Binder variants against a DUF1491 domain-containing protein

Target, a DUF1491 domain-containing protein: MFFMSLRLKSELYVQSLVRRVQAAMGAAYVLRRGDKDAGGIYVRVNRLDGTAGVLNMFTDMDGAQSFRVVLPVDSDEAESDALIEREMQRDPDIWVVDIEDARGRHFLEGRIEGVWD

Starting binder: NDGLTKEEKLEKSLKLFKRRLEKAAITRDYWMDADGGDGKKEAKALAEFQKHVKKITEDYKERYAEIQEEFA

Here is the predicted structure of the unmutated complex.
């Protein structure tokens, strides 16, 4: 179905996100390559002050890509590390993107569910 | 000032530096593999890696100097 799809394939989404962060002079890292078409996406935002938050992509009821807050941006970095490691072990198909931004920006487009900051 | 000793701050700073370098290397390897041997794209991946390493190194040196000044 064209427009067909409200959802970008996962690798394209991740690559677009990384480029968007780079254009804003931030740093984004691809820590885990997942399934290029449908892999789940976890995005961590590390403020480089000992805190980091985590968001996870989901497809909402309208077929649009959305993200939910799994850990608010002021969460302990160690907690975020443990969460990401656990998800990587649980599901080999997920993508993990790590963004370093002192302002705590996630650079995601679309709906964000939960309290980020 | 936050209750950590000089040694604890230096240890945390070094750990962060090493972790950031590791992430940069993993990302370089991702782009090198994803681009499938395209020389121009490989050069871009290497350049981005080198830029990140430079920034990470500068941040580490700056933090090191801040810690030394704090406990001078």
């Amino acid at each position: 179905m064209f427009f067909m799809s409200l959802r970008l394939k996962s690798e394209l989404y991740v690559q677009s996100l990384v480029r968007r962060v780079q254009a804003a002079m931030g740093a984004a890292y691809v820590l885990r390559r997942g399934d290029k078409d449908a892999g789940g996406i976890y995005v961590r935002v590390n403020r480089l002050d000992g805190t980091a938050g985590v968001l996870n992509m989901f497809t909402d009821m309208d077929g649009a890509q959305s993200f939910r807050v799994v850990l608010p941006v002021d969460s302990d970095e160690a907690e975020s590390d443990a969460l990401i490691e656990r998800e990587m072990q649980r599901d080999p198909d997920i993508w993990v993107v790590d963004i370093e931004d002192a302002r705590g920006r996630h650079f995601l487009e679309g709906r964000i569910e939960g309290v980020w900051d | 000032n936050d209750g950590l000793t000089k040694e604890e701050k230096l240890e945390k700073s070094l750990k962060l530096f090493k972790r950031r370098l590791e992430k940069a290397a993993i990302t370089r390897d991702y782009w090198m593999d994803a681009d499938g041997g395209d020389g121009k794209k490989e050069a871009k991946a290497l350049a981005e890696f080198q830029k990140h390493v430079k920034k990470i190194t500068e941040d580490y040196k700056e933090r090191y100097a801040e810690i030394q000044e704090e406990f001078a």

All structures and outcomes here are computed predictions, and none has been confirmed by experiment.

L16Q, in the binder's first helix, comes out far ahead of the starting design in the prediction. Leucine and glutamine both only graze target L48. Nearby, binder R19 loses its salt bridges to target E77 and D81, but also moves away from the like charge of target R44. These changes do not clearly explain so large a gain. L16Q becomes the reference.

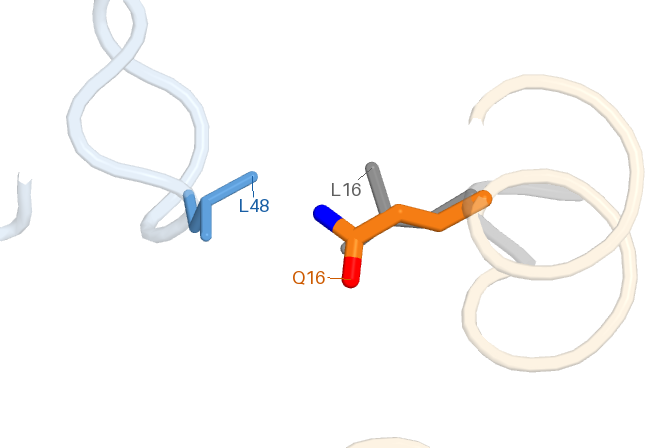
L16Q beside target L48, with the old side chain in gray, the new one in orange and the target in blue. Throughout, dashed lines are the polar contacts of just the one model drawn; the text goes by what most predictions agree on, which may be fewer bonds.

R20M is computed to be strongly unfavorable. In the reference, this first-helix arginine lies against target L48 and E100 and forms a salt bridge with E100. Methionine is long but uncharged, so losing that pairing is a plausible cause, although the variant cannot be placed reliably on the target.

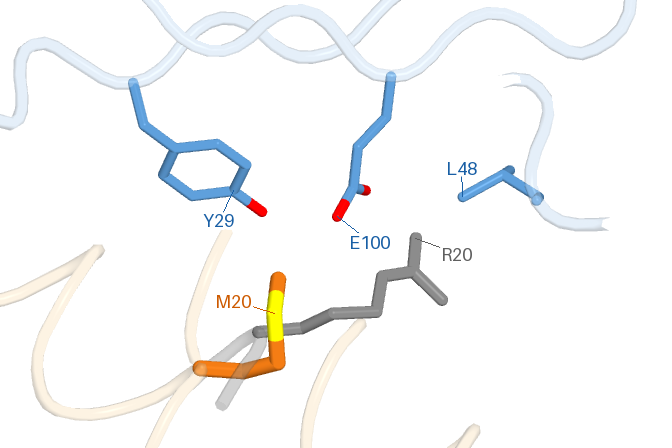
R20M with target Y29, L48 and E100.

R20E also falls far behind the reference in the prediction, again with an uncertain binding mode. Reversing the charge would put a carboxylate near target E100, presumably turning attraction into repulsion. The arginine stays.

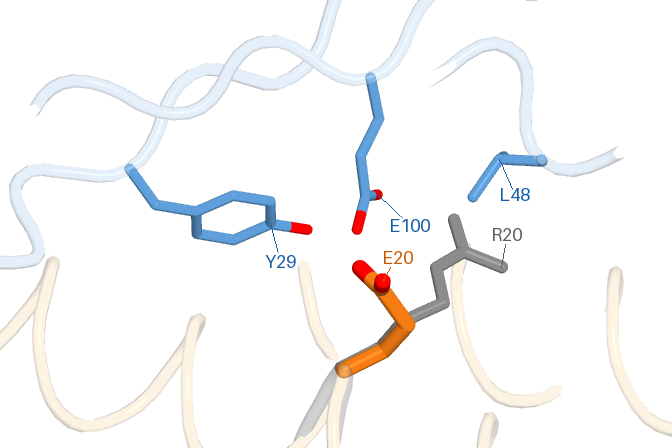
R20E laid onto the earlier design's pose, with target Y29, L48 and E100.

T27L/A34E, both in the first helix, is computed to be highly unfavorable. Binder T27 rests on target Y29 and hydrogen bonds to the backbone of target V30, which a leucine side chain cannot do. Binder A34 sits at the edge of target E11, Q15 and R33, where glutamate would add bulk and charge. The variant yields no dependable pose, and either mutation could be responsible.

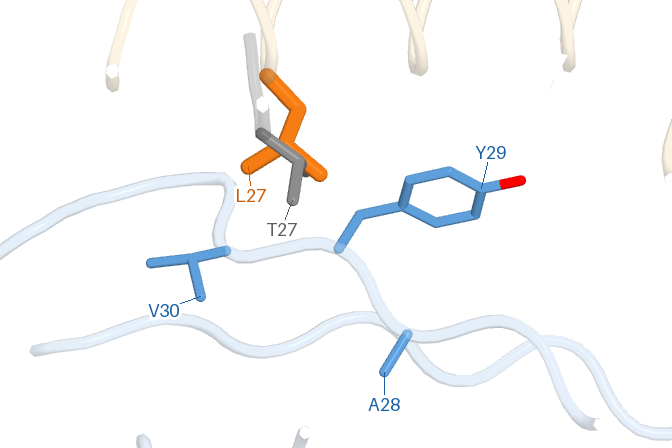
T27L with target A28, Y29 and V30.

K23L, in the same helix, comes out far behind in the prediction. Leucine keeps the lysine's packing against target Y29 and L31 and also contacts D98, but gives up the salt bridges to target D98 and E100. A positive charge here seems worth having despite the nearby target R44.

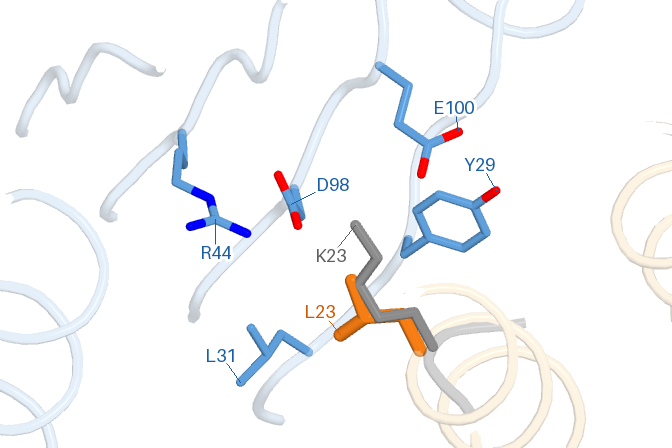
K23L among target Y29, L31, R44, D98 and E100.

For K23G/Y30E, the computed effect is strongly unfavorable. Glycine removes the lysine's salt bridges and most of its packing, and generally destabilizes helices. Two turns along, glutamate keeps the tyrosine's hydrogen bond to target Q15 and pairs with target R33, but replaces a hydrogen bond to target E11 with a like-charge contact. The two costs cannot be separated, though K23L suggests that losing the lysine could suffice.

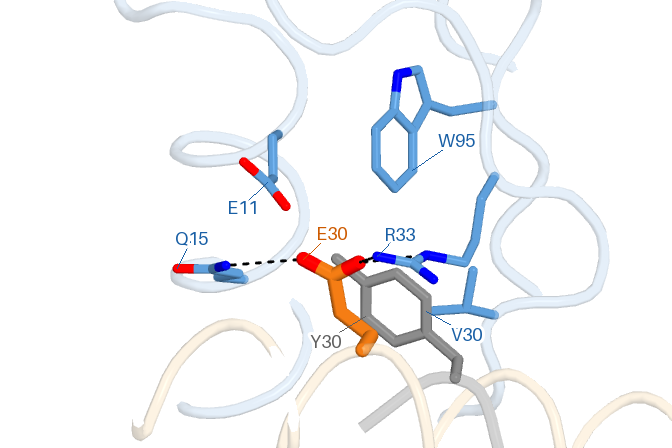
Y30E with target E11, Q15, V30, R33 and W95.

A25N/W31K comes out about level with the reference in the prediction. Binder position 25 has no persistent target contact with either side chain. At position 31, also in the first helix, tryptophan lies against target Q15, V18 and R19, whereas lysine only brushes V18 and Q22. Binder R19 regains its salt bridges while a few other contacts disappear, so the large ring is either dispensable or compensated for. Neither mutation is kept.

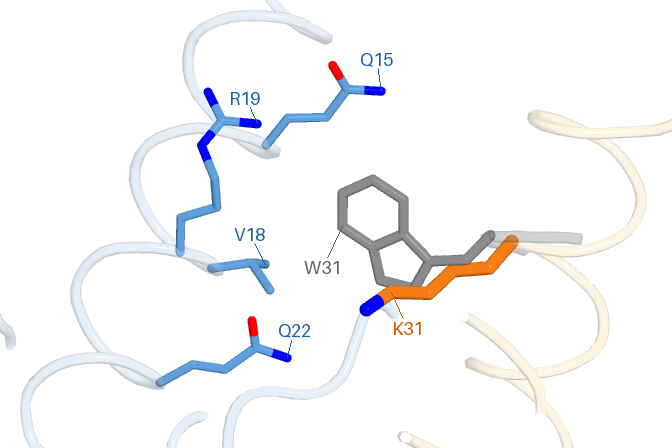
W31K with target Q15, V18, R19 and Q22.

The prediction puts R19E/Y30F far behind. Phenylalanine preserves the ring's packing against target V30, R33 and W95, but lacks the hydroxyl that bonds to target E11 and Q15. Binder D33 also loses its salt bridge to target R33. Binder position 19 goes from slight contact with target L31 to none that persists, though an acid there might be repelled by target E77 and D81. Either mutation may contribute.

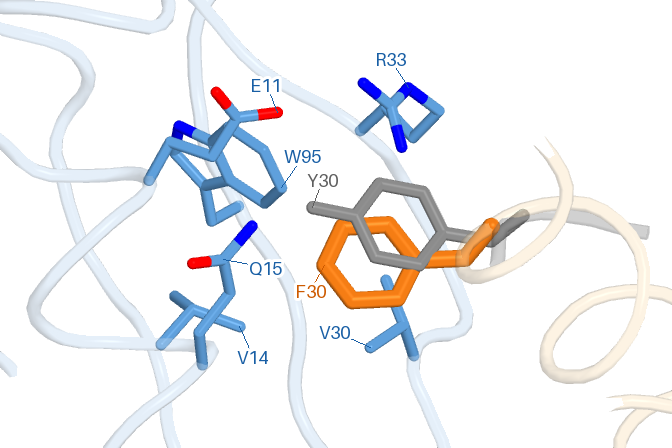
Y30F with target E11, V14, Q15, V30, R33 and W95.

W31Y/E48Q is computed to be favorable. Tyrosine trades the tryptophan's broad packing for light contact with target V18 and V30. In the second helix, glutamine touches target Q22 less than glutamate does. The backbone of binder Y30 gains a hydrogen bond to target R33, perhaps reflecting a better-seated helix, but the contacts do not single out either mutation. Both join L16Q in the reference.

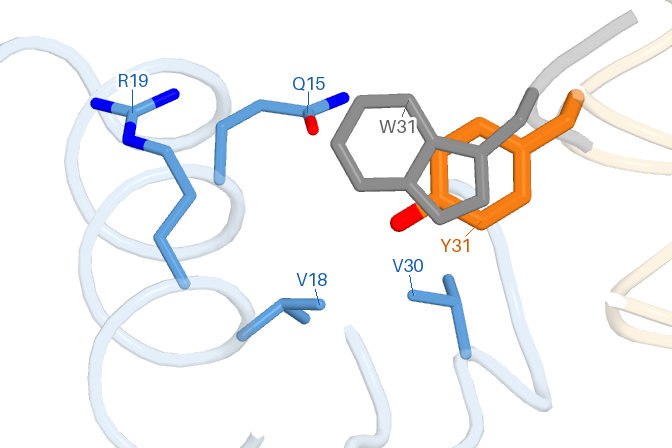
W31Y with target Q15, V18, R19 and V30.

K23R/I26T comes out behind this reference in the prediction. Arginine keeps the packing and the salt bridge to target D98, but pairs with target E77 in place of E100. One turn along, threonine still meets target L31, with less nonpolar surface than isoleucine offers. The altered pairing or the more polar contact could account for the loss.

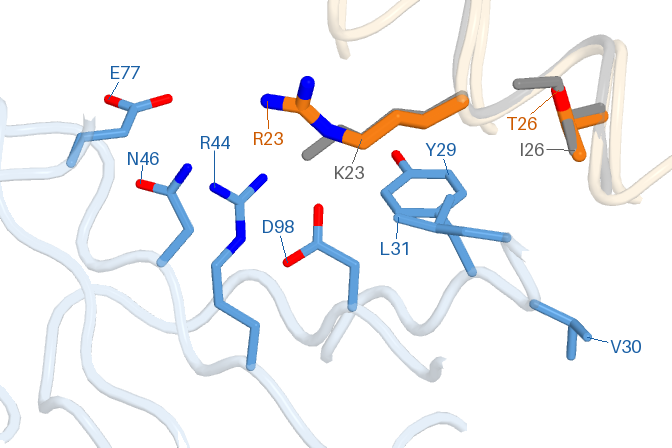
K23R/I26T with target Y29, L31, R44, E77 and D98.

A24D/Y31M is computed to be unfavorable by a wide margin. Aspartate presses against target Y29, which alanine only skims, and may pay for partly burying its charge. Methionine packs against target Q15, V18 and R19, and binder D35 gains a salt bridge to target R19, yet binder R20, K23 and I26 each lose packing. The earlier tolerance at position 31 points toward A24D, but no variant isolates it.

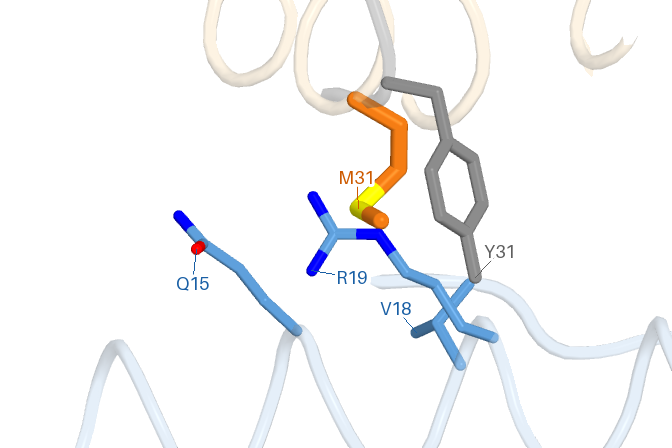
Y31M with target Q15, V18 and R19, the old binder laid onto the new pose.

E62K is computed to be essentially neutral and is not carried forward. This second-helix position makes no lasting target contact with either charge, which is consistent with the result.

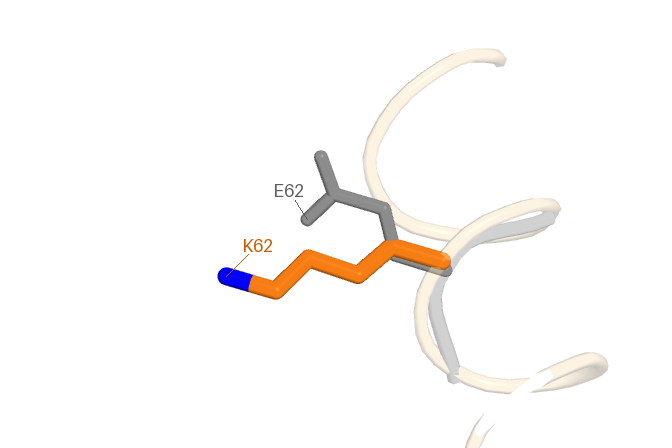
E62K, with no target residue close enough to be drawn.

With R20V, the binder lands far behind in the prediction. Valine scarcely reaches target Y29 and E100, so the E100 salt bridge and the packing against target L48 are gone. Binder K23 also stops packing against target D98. Together with methionine and glutamate, this suggests that position 20 needs reach combined with positive charge.

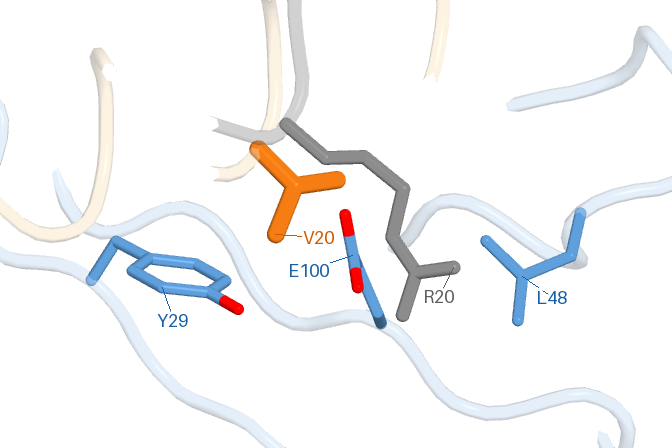
R20V with target Y29, L48 and E100.

Y31F leaves the prediction about unchanged. Phenylalanine sits more closely against target V18, while small gains and losses occur elsewhere. The hydroxyl at position 31 appears to matter little in this background, and the reference keeps tyrosine.

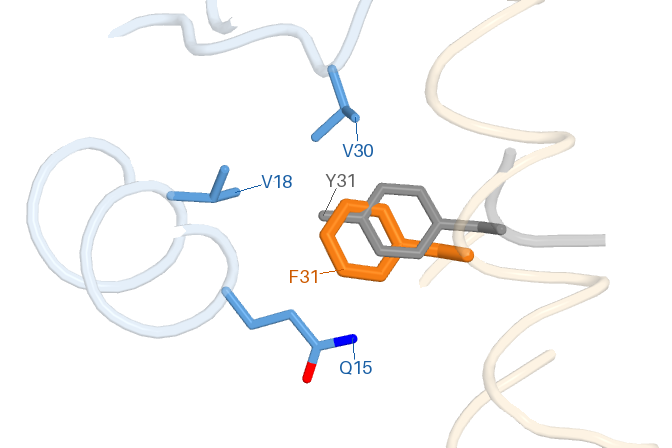
Y31F with target Q15, V18 and V30.

Q16W/K23Y is computed to be unfavorable. In the current reference, binder Q16 hydrogen bonds to the backbone of target L48, whereas tryptophan makes only glancing contacts. Tyrosine at position 23 still lies against target Y29 and L31 and hydrogen bonds to target R44, but cannot replace the lysine's salt bridges. Binder R20 loses packing too. The lost polar contacts at either site may contribute.

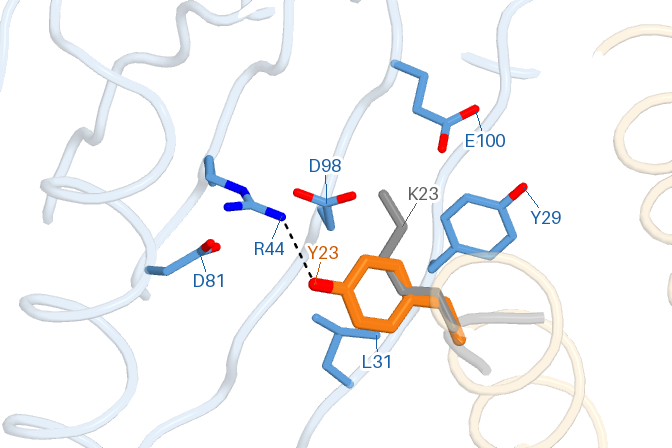
K23Y with target Y29, L31, R44, D81, D98 and E100.

D35A comes out ahead in the prediction and is kept. Neither side chain at this first-helix position contacts the target consistently, so the effect is probably indirect. Binder Y31 now packs against target Q15 and V30 and hydrogen bonds to Q15, while the backbone of binder Y30 loses its bond to target R33. Alanine suits a helix better than aspartate and may help position the preceding turn.

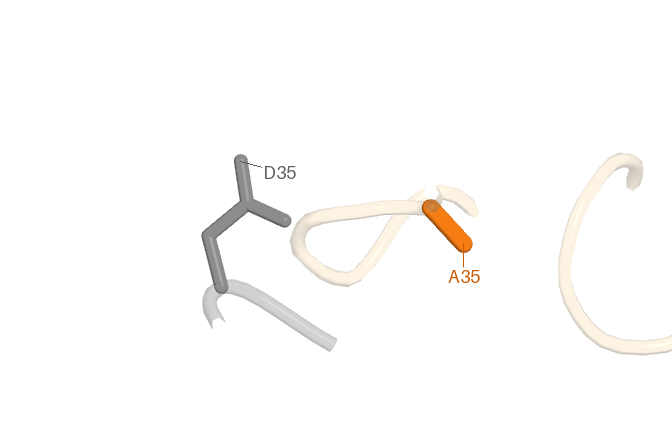
D35A, with the old binder laid onto the new pose and no target residue near enough to be drawn.

The best design overall carries L16Q/W31Y/D35A/E48Q and comes out far ahead of the start, with a confidently predicted interface. Its sequence is: NDGLTKEEKLEKSLKQFKRRLEKAAITRDYYMDAAGGDGKKEAKALAQFQKHVKKITEDYKERYAEIQEEFA

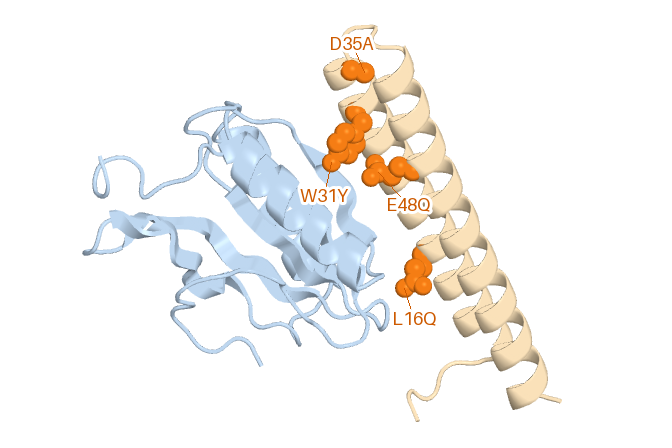
The final complex, with the target in pale blue, the binder in pale orange and the side chains that differ from the start as orange spheres.

The predictions favor a binder that lays one helix across the target strand bearing Y29, V30 and L31, with matching charges on either side. The clearest preferences are for long, positive side chains at binder positions 20 and 23: arginine to reach target L48 and E100, and lysine to cross target Y29 and L31 and pair with D98 and E100. Further along, the favored binder has nonpolar I26 against target L31, T27 bonded to the target backbone, and Y30 offering its ring to target V30, R33 and W95 and its hydroxyl to E11 and Q15. These three preferences, like that for a small residue at position 24, rest only on paired mutations.

Around this core, the predictions favor glutamine over leucine at binder position 16 and alanine over aspartate at 35, and they accept either tyrosine or phenylalanine at 31. In the final model, binder R19 and D33 add salt bridges, while Q48 and H52 on the second helix meet target Q22 and Y29. The changes to avoid are removing the positive charge at binder position 20 or 23 and, less certainly, placing acids at 19, 24, 30 or 34 or giving up the hydroxyls at 27 and 30.